# An antibody Fv and its variants against a Nocardia EthD domain-containing protein

Target, the EthD domain-containing protein: MHLIVFSSPRAGMDEEYNTWYTEVHIPDMLEIPGVKSCTRLRAQPVGGQPPEFAYQADYDIDGDAGAVLKEIKDRSTDGRIRLSPSIDPAAMKVTVWESL

Starting Fv: VH: EVQLVQSGAEVKKPGASVKVSCKASGYTFTSYEIHWVRQAPGQGLEWIGGINPYSGTTVYRRKFQGRVTMTADTSTSTVYMELSSLRSEDTAVYYCARREYSGYFDVWGQGTLVTVSS VL: DVQVTQSPSSLSASVGDRVTITCRSSQSSYRIYGSNLLSWYLHKPGKAPQLLIYEVSKRASGVPDRFSGSGSGTDFTLTISSLQPEDFATYYCMQAFNRPGTFGQGTKVEIK

Structure prediction before any mutation:
């Protein structure tokens, strides 16, 4: 299973966002049971069209993605996932994918 | 005082293009996205798209993909929305609005009437 | 496609009435960090829309406390506790689940 998160940070906060994501967020996410790894990608234009989201995080999940999503919400609420002020929650898209 | 000031009303024929400007003042221009919303006569508010003036990144509603282009000029703190291949159903008041980080529009321009008639 | 439906589409009320407008999303999208991204706007003919409520229940600067918002999940409510003459307008909710977001179809509040 893959949990793929598309995102763009608040305007002008890309550096803070990417530093937080790599140094703080991924370590916190990897503590969740079933989250095995994360690959981060930066979007590139295709055919001259700018991308809808600037970044993508691909989490390799062993087990139930719904359970992981619940843990993310719970841990974000209680501080086990430490959030950054660079986050733009309205510029995010969460998708779940099954390996073929 | 945060302000968004738009260019004046436009009258266009079908098939033409229109370019509406939105000049920002009273805040750090590159720190907020500018989005465009329109209202056709007798209709509700319709989100068109937006631009991040820091990165130049744009997002458009699928309905407008291929017909709309948004650009930003940081030297003048101005955003432009260009809508091409105009149809009569594009007759509307077009608003620019400043987007806060959680997706709401806190400051609006005065609106620009675009009329498309043969 | 996310649809956002307001109820009622229109209503008639008198000054001093309590008015309630509901907003329902056809689809709950997961908010990875638990944020609720619903806002309410007031719109009068010939004027720009005005932000009333953001993040479900937070009043925008300068908005009177007779305006309140509540709700969660797919169901949200705007309440005007005592309707004033300046409150006769069309009200819109907006969900920011996707980028760009989605407006409801509007609720026209008319004088009785």
């Amino acid at each position: 299973m893959h949990l793929i998160v598309f995102s763009s940070p608040r305007a002008g906060m890309d550096e803070e966002y990417n530093t937080w994501y790599t140094e703080v967020h991924i370590p916190d996410m990897l503590e969740i049971p079933g989250v095995k790894s994360c690959t981060r990608l930066r979007a590139q234009p295709v055919g001259g069209q700018p991308p809808e989201f600037a970044y993508q995080a691909d989490y390799d999940i062993d087990g139930d993605a719904g359970a992981v999503l619940k843990e993310i919400k719970d841990r974000s609420t209680d501080g086990r996932i430490r959030l950054s002020p660079s986050i733009d929650p309205a510029a995010m898209k969460v998708t779940v994918w099954e390996s073929l | 005082e945060v302000q968004l000031v738009q260019s004046g009303a436009e009258v266009k024929k079908p098939g033409a293009s229109v370019k509406v400007s939105c000049k920002a003042s009273g805040y750090t221009f590159t720190s907020y996205e500018i989005h465009w919303v329109r209202q056709a006569p007798g209709q509700g508010l319709e989100w068109i798209g937006g631009i991040n003036p820091y990165s130049g990144t744009t997002v458009y509603r699928r309905k407008f993909q291929g017909r709309v282009t948004m650009t930003a000029d940081t030297s003048t703190s101005t955003v432009y929305m260009e809508l091409s291949s105009l149809r009569s159903e594009d007759t509307a008041v077009y608003y620019c609005a400043r987007r806060e980080y959680s997706g709401y529009f806190d400051v609006w321009g005065q609106g620009t009437l675009v009329t498309v008639s043969s | 496609d996310v649809q956002v439906t307001q109820s009622p589409s229109s209503l008639s009320a008198s000054v001093g009435d309590r008015v309630t407008i509901t907003c329902r999303s056809s689809q709950s999208s997961y908010r990875i960090y638990g944020s609720n991204l619903l806002s309410w706007y007031l719109h009068k003919p010939g004027k720009a829309p005005q932000l009333l409520i953001y993040e479900v229940s937070k009043r925008a600067s300068g908005v009177p406390d007779r305006f309140s918002g509540s709700g969660s999940g797919t169901d949200f409510t705007l309440t005007i506790s005592s309707l004033q003459p300046e409150d006769f307008a069309t009200y819109y909710c907006m969900q920011a689940f996707n980028r760009p977001g989605t407006f409801g179809q509007g609720t026209k509040v008319e004088i009785k």

In the starting model, the heavy chain met target loop residues Arg10 to Gly12, Glu52, Asp88 and Pro89. The light chain covered a largely hydrophobic target surface that included Leu69, Ile72, Leu83, Ile87, Met92 and Val94.

All structures and binding outcomes here were predicted by computer, not measured. Each variant was made from the incumbent, the best design at that point, and compared with it. Numbering is sequential along each chain, and antibody residues are labelled heavy or light.

## 1. Heavy R99H

Heavy Arg99, in CDR-H3, formed a salt bridge with target Asp88. Its replacement was predicted to destabilize the complex greatly. No reliable pose emerged, but histidine, being shorter and mostly uncharged, probably could not sustain the bridge.

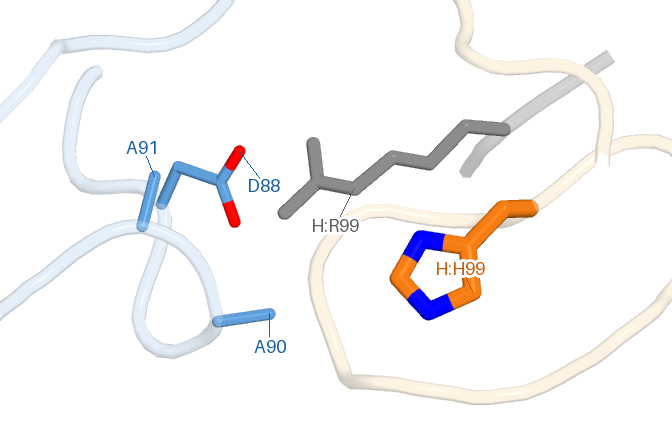
Heavy R99H near target Asp88, Ala90 and Ala91, with the old side chain gray, the new one orange and target residues blue. In every panel, a dashed line is a polar contact in that particular model; the text goes by what most predictions agree on, which may be fewer bonds.

## 2. Heavy S102W

Heavy Ser102, in CDR-H3, grazed target Asp88, Pro89 and Ala90. In the model, tryptophan appeared to compromise binding. The Fv could not be placed with confidence; an indole may be too bulky beside this target loop.

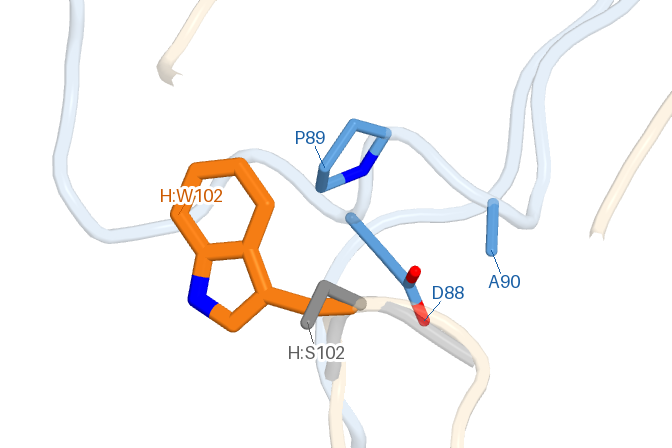
Heavy S102W, laid onto the incumbent's pose, with target Asp88, Pro89 and Ala90.

## 3. Light R99L

Light Arg99, in CDR-L3, rested against target Ala91. With leucine there, the Fv was expected to grip more loosely than the incumbent. The pose was uncertain, so a need for arginine's reach or polarity remained conjecture.

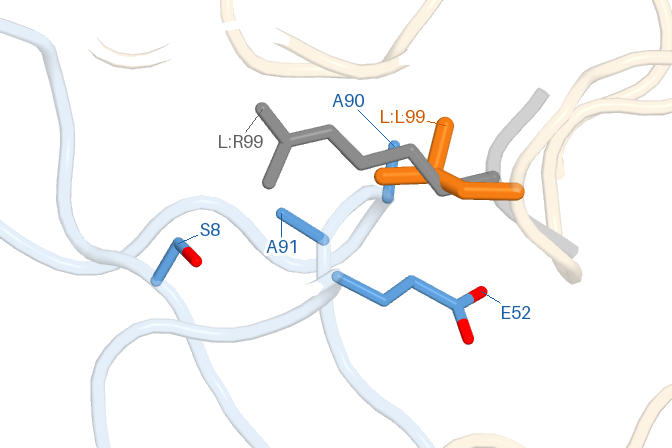
Light R99L with target Ser8, Glu52, Ala90 and Ala91.

## 4. Heavy S31M, heavy S102F and light Y33Q

Heavy Ser31 (CDR-H1) brushed target Ala11, and heavy Ser102 brushed target Asp88 to Ala90. Light Tyr33 (CDR-L1) hydrogen-bonded to target His25 and lay against Ile72, Leu83, Ile87 and Met92. The predicted outcome was a much less stable complex, with no dependable pose. Lost aromatic packing and crowding at the serine positions could both have contributed.

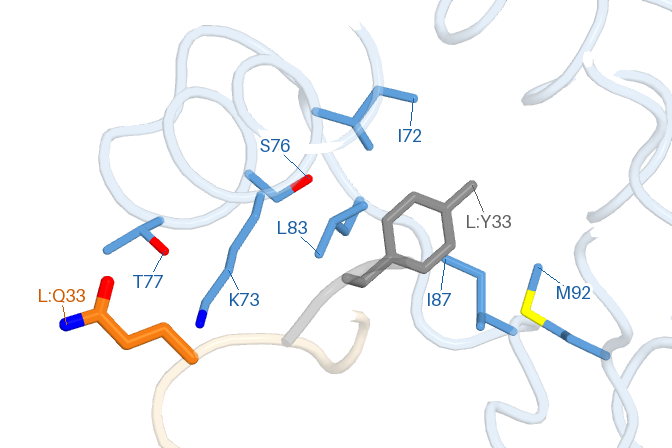
Light Y33Q, laid onto the incumbent's pose, with target Ile72, Leu83, Ile87 and Met92.

## 5. Heavy S31W

Heavy Ser31, which only skimmed target Ala11, was replaced alone. Computed binding appeared to suffer severely. No trustworthy pose showed why, although this edge of the interface may lack room for a large residue.

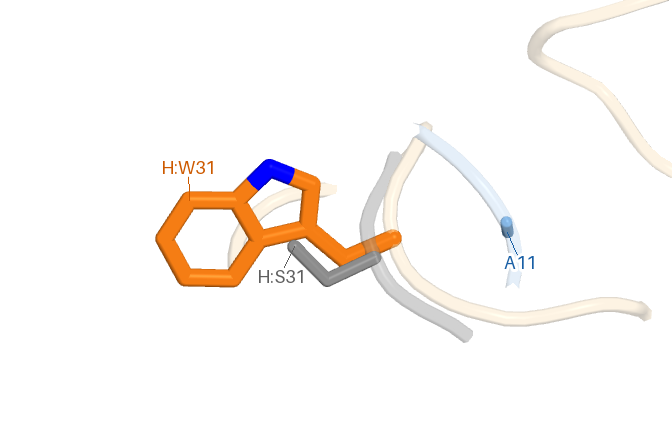
Heavy S31W beside target Ala11.

## 6. Light N98E

Light Asn98, in CDR-L3, had no lasting contact with the target. With glutamate, the Fv was predicted to grip far more tightly, and it became the incumbent. Light Glu98 also lacked a steady partner. Light Ile32 exchanged target Ile72 for Pro89, and heavy Val59 lost target Glu52, but these shifts did not explain the gain.

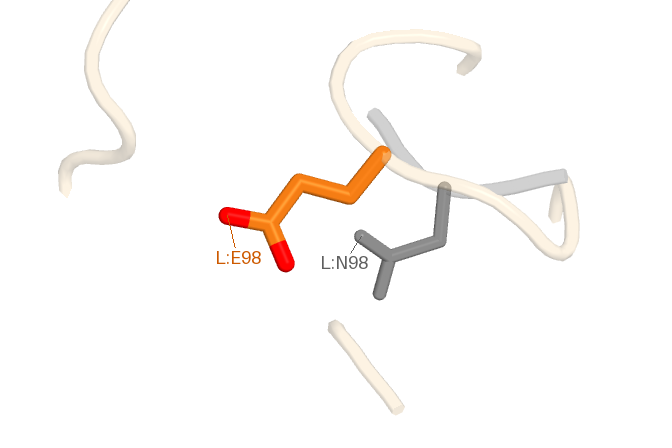
Light N98E, with no target residue near enough to be drawn.

## 7. Heavy Y101F, light Y30H and light I32L

Heavy Tyr101 (CDR-H3) touched target Arg10 and Asp88. In CDR-L1, light Tyr30 contacted target Leu69 and Val94 and hydrogen-bonded to the Leu69 backbone, while light Ile32 met target Pro89, Met92 and Val94. Together, the replacements strongly destabilized the modelled complex.

Heavy Phe101 kept only Arg10, light His30 scarcely reached Val94, and light Tyr33 lost target Ser76. Light Leu32 sat among target Val5, Ile72, Met92 and Val94. The tyrosine replacements seemed the likelier cause, though neither was isolated.

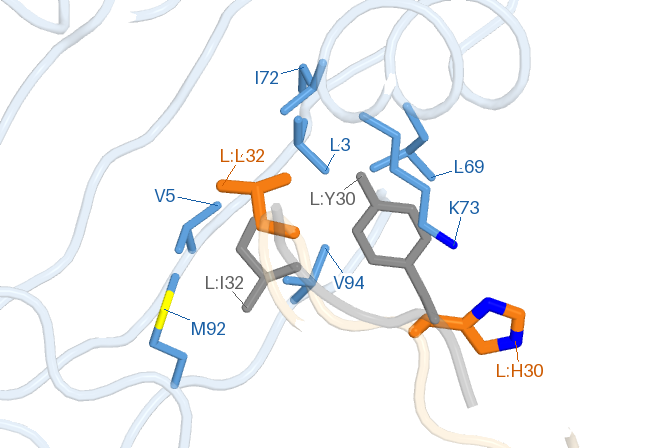
Light I32L and Y30H with target Val5, Leu69, Ile72, Met92 and Val94.

## 8. Light Y30L

Light Tyr30, with its bond to target Leu69 and its packing against Leu69 and Val94, was replaced alone. Predicted binding fell sharply. Leucine retained only Val94, while light Ile32 lost target Pro89 and light Tyr33 lost target Ser76. In this background, tyrosine may have braced the whole CDR-L1 loop.

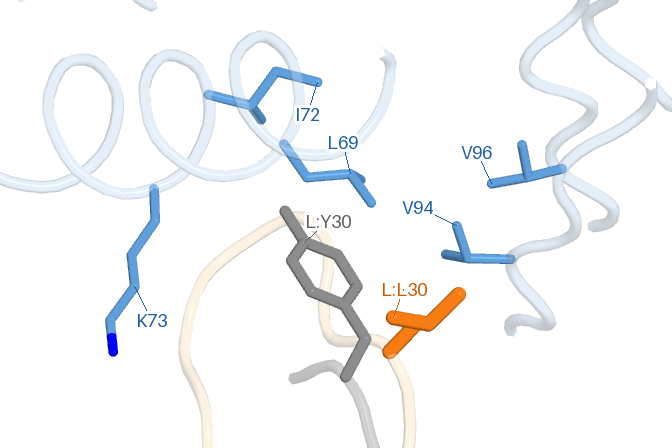
Light Y30L with target Leu69, Ile72, Lys73 and Val94.

## 9. Heavy T58Y, heavy Y101W and light Y33H

Heavy Thr58 (CDR-H2) grazed target Pro50, heavy Tyr101 met target Arg10 and Asp88, and light Tyr33 joined target His25 to the hydrophobic surface. The variant was expected to hold more loosely than the incumbent.

Heavy Tyr58 and Thr57 packed against Pro50, and light Arg31 bonded to the target Pro89 backbone. However, heavy Trp101 lost Asp88, and light His33 lost target His25, Ile72 and Ser76. The losses presumably outweighed the gains.

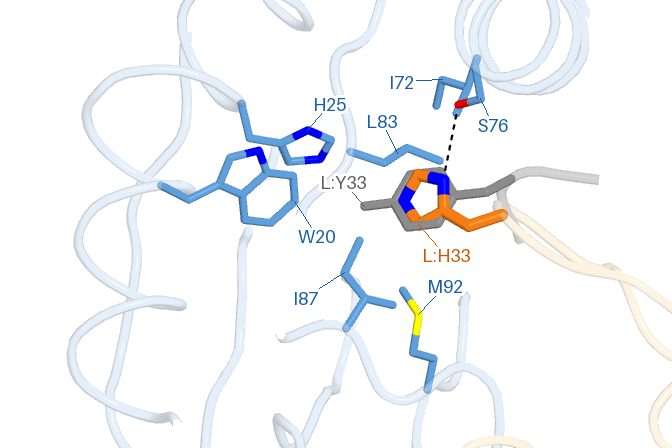
Light Y33H with target His25, Ile72, Leu83, Ile87 and Met92.

## 10. Light Y33L

Light Tyr33 bonded to target His25 and touched Ile72, Ser76, Leu83, Ile87 and Met92. Leucine was predicted to destabilize the complex. It reached only target Pro89, and light Ile32 lost target Pro89 and Met92, although CDR-H2 gained contacts. Hydrophobicity alone apparently could not substitute for a long, hydroxyl-tipped aromatic side chain.

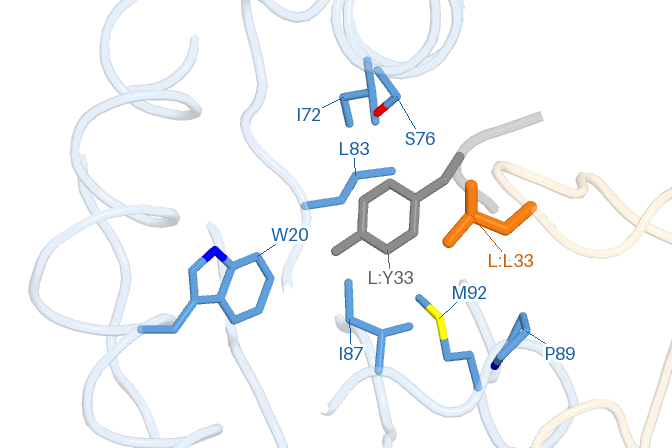
Light Y33L with target Ile72, Leu83, Ile87, Pro89 and Met92.

## 11. Heavy Y101S, light S35I and light P100R

Heavy Tyr101 lay against target Arg10 and Asp88, light Ser35 (CDR-L1) touched target Pro89, and light Pro100 (CDR-L3) had no steady partner. The combination appeared to boost modelled binding and was carried forward.

Heavy Ser101 kept both contacts and added a backbone-to-backbone hydrogen bond with target Ala90, as did light Glu98. Light Ile35 stayed on Pro89. Salt bridges formed between light Arg100 and target Glu52, and between heavy Glu100 and target Arg10, while light Tyr30 lost target Val94. A closer backbone fit and charge pairing may both have helped, but no single replacement could be credited.

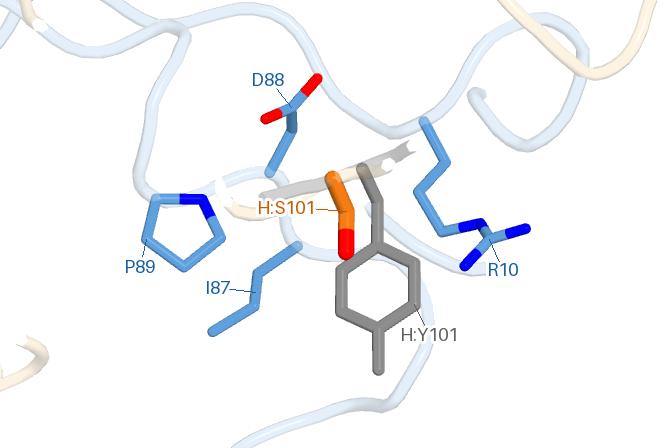
Heavy Y101S with target Arg10, Ile87, Asp88 and Pro89.

## 12. Light Y30L

Light Tyr30 now touched target Lys73 and still bonded to the Leu69 backbone. With leucine, the predicted grip was about as tight as the incumbent's. Light Leu30 made no persistent contact. The contrast with variant 8 suggested that the newer contacts had reduced reliance on this tyrosine.

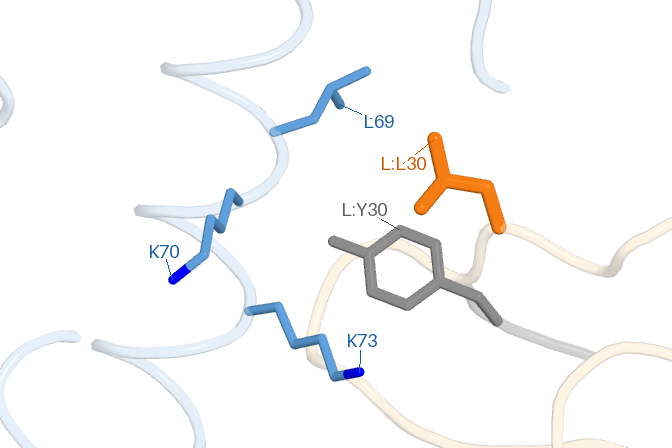
Light Y30L with target Leu69, Lys70 and Lys73.

## 13. Heavy E100Q

Heavy Glu100, in CDR-H3, formed a salt bridge with target Arg10. Glutamine left computed stability essentially unchanged, and the incumbent stayed. The contact disappeared, so the bridge probably added little, as is common when water competes for the charges.

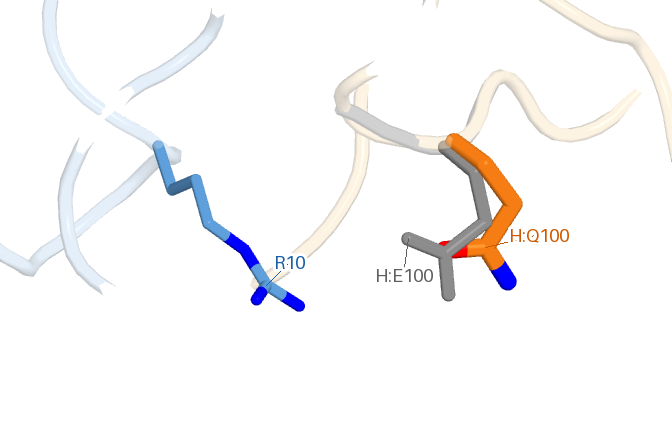
Heavy E100Q beside target Arg10.

## 14. Light R31S

Light Arg31, in CDR-L1, had no consistent target contact. Serine appeared to improve predicted binding, and this variant became the incumbent. Light Ser31 settled against target Pro89, and light Ile32 gained target Leu69. The smaller side chain may have let the loop seat more closely.

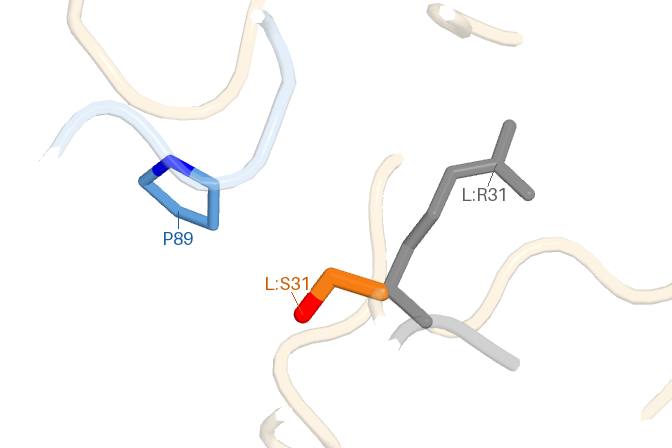
Light R31S beside target Pro89.

## 15. Heavy T57V

Heavy Thr57, in CDR-H2, skimmed target Pro50 and Pro51. With valine, the Fv was expected to grip about as firmly as the incumbent, which was retained. Valine grazed target Pro51 and Glu52, and heavy Arg99 lost its bond to the target Ala90 backbone. The threonine hydroxyl seemed dispensable.

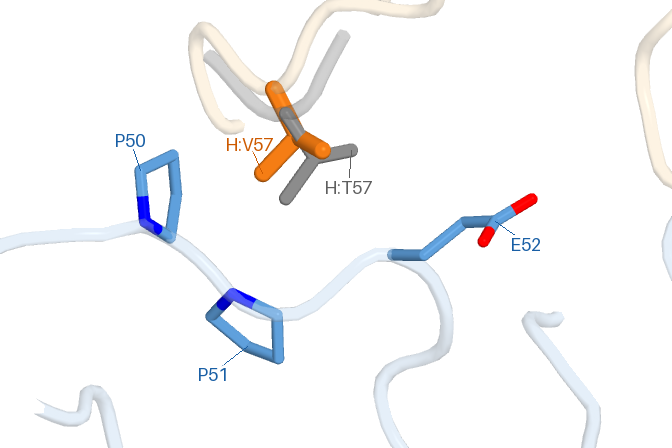
Heavy T57V with target Pro50, Pro51 and Glu52.

## 16. Heavy S101T, light I32N and light E98R

Heavy Ser101 hydrogen-bonded to target Arg10 and Ala90, and light Ile32 packed against target Leu69, Ile72, Met92 and Val94. Light Glu98 bonded to Ala90 and touched target Lys93. The replacements were predicted to destabilize the complex.

Heavy Thr101 lost both bonds, and light Asn32 only brushed Met92 and Val94. Light Arg98 kept its backbone bond and reached target Phe53, but put positive charge beside Lys93. Any of the replacements could have been responsible.

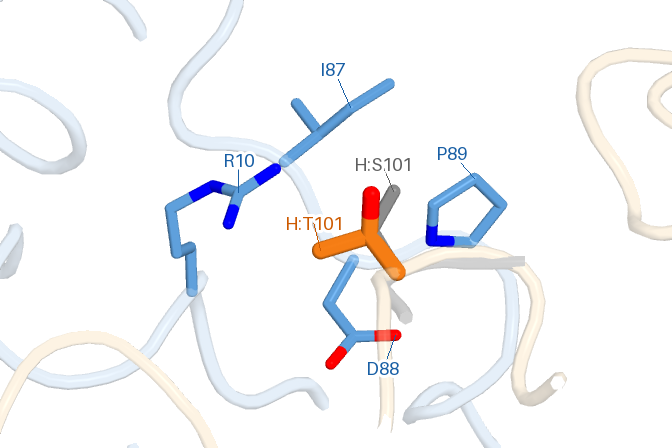
Heavy S101T with target Arg10, Ile87, Asp88 and Pro89.

## 17. Light Y30L

In this incumbent, light Tyr30 contacted only target Lys73. Leucine appeared neutral in the model and was not adopted. It made only glancing contact with Lys73, consistent with a position that had become peripheral.

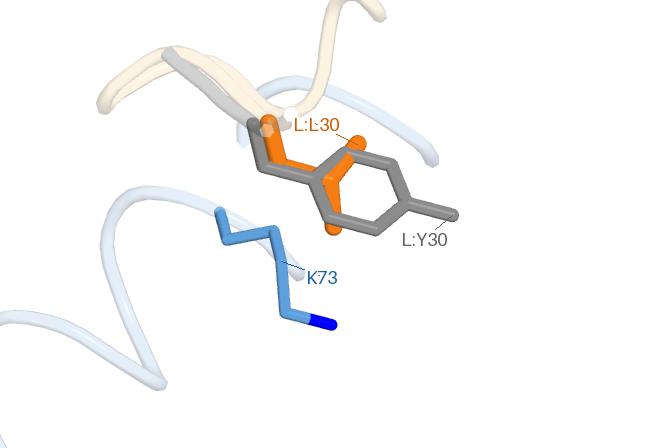
Light Y30L beside target Lys73.

## 18. Light I32D

Light Ile32 lay among target Leu69, Ile72, Met92 and Val94. With aspartate, the predicted grip was looser than the incumbent's. Only the Val94 contact remained, while light Tyr30 lost target Lys73 and heavy Tyr54 lost target Ala11. A carboxylate is costly to bury and probably suited this hydrophobic patch poorly.

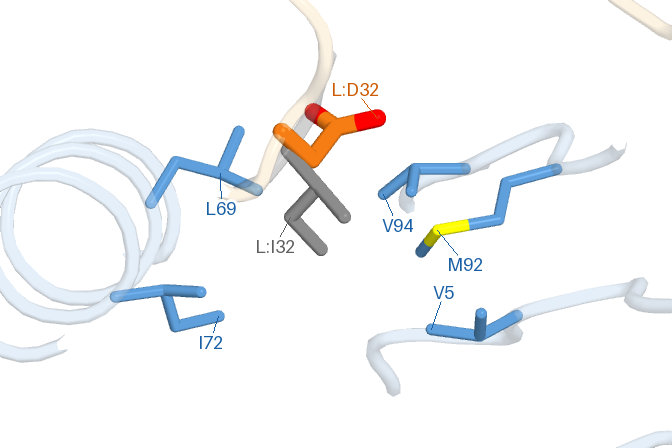
Light I32D with target Val5, Leu69, Ile72, Met92 and Val94.

## The final design and what the predictions favored

Variant 14 was the best overall, with a confidently modelled interface and far better predicted binding than the start. It carried heavy Y101S and light R31S, S35I, N98E and P100R.

Final Fv: VH: EVQLVQSGAEVKKPGASVKVSCKASGYTFTSYEIHWVRQAPGQGLEWIGGINPYSGTTVYRRKFQGRVTMTADTSTSTVYMELSSLRSEDTAVYYCARRESSGYFDVWGQGTLVTVSS VL: DVQVTQSPSSLSASVGDRVTITCRSSQSSYSIYGINLLSWYLHKPGKAPQLLIYEVSKRASGVPDRFSGSGSGTDFTLTISSLQPEDFATYYCMQAFERRGTFGQGTKVEIK

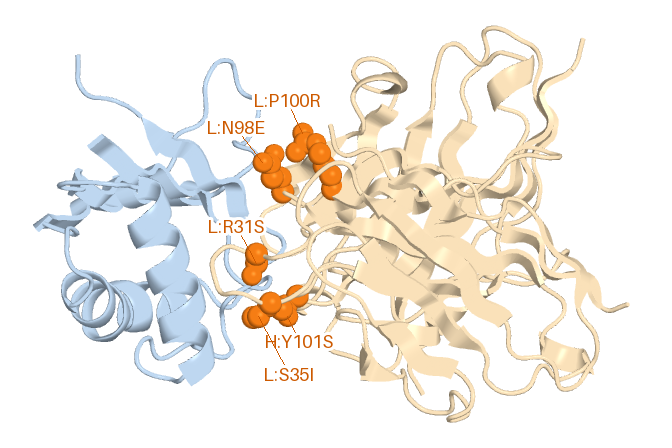
The final complex, with the target pale blue, the Fv pale orange and side chains that differ from the start as orange spheres.

The predictions favored a binder that covered the target's hydrophobic surface while clasping its Asp88 to Ala91 loop. The surface called for tyrosine at light 33, reaching target His25, and a hydrophobic residue such as isoleucine at light 32. The loop called for arginine at heavy 99, opposite Asp88, arginine at light 99, and a small residue at light 31. Glutamate was strongly favored at light 98, for unclear reasons. Heavy Ser101, light Ile35 and light Arg100 were supported only as a set.

The predictions argued against bulky residues at heavy 31 and 102, a negative charge at light 32, and smaller substitutes for light Tyr33. Heavy 57 and 100 tolerated conservative replacements, whereas light Tyr30 could give way to leucine only once the CDR-H3 and CDR-L3 contacts had grown.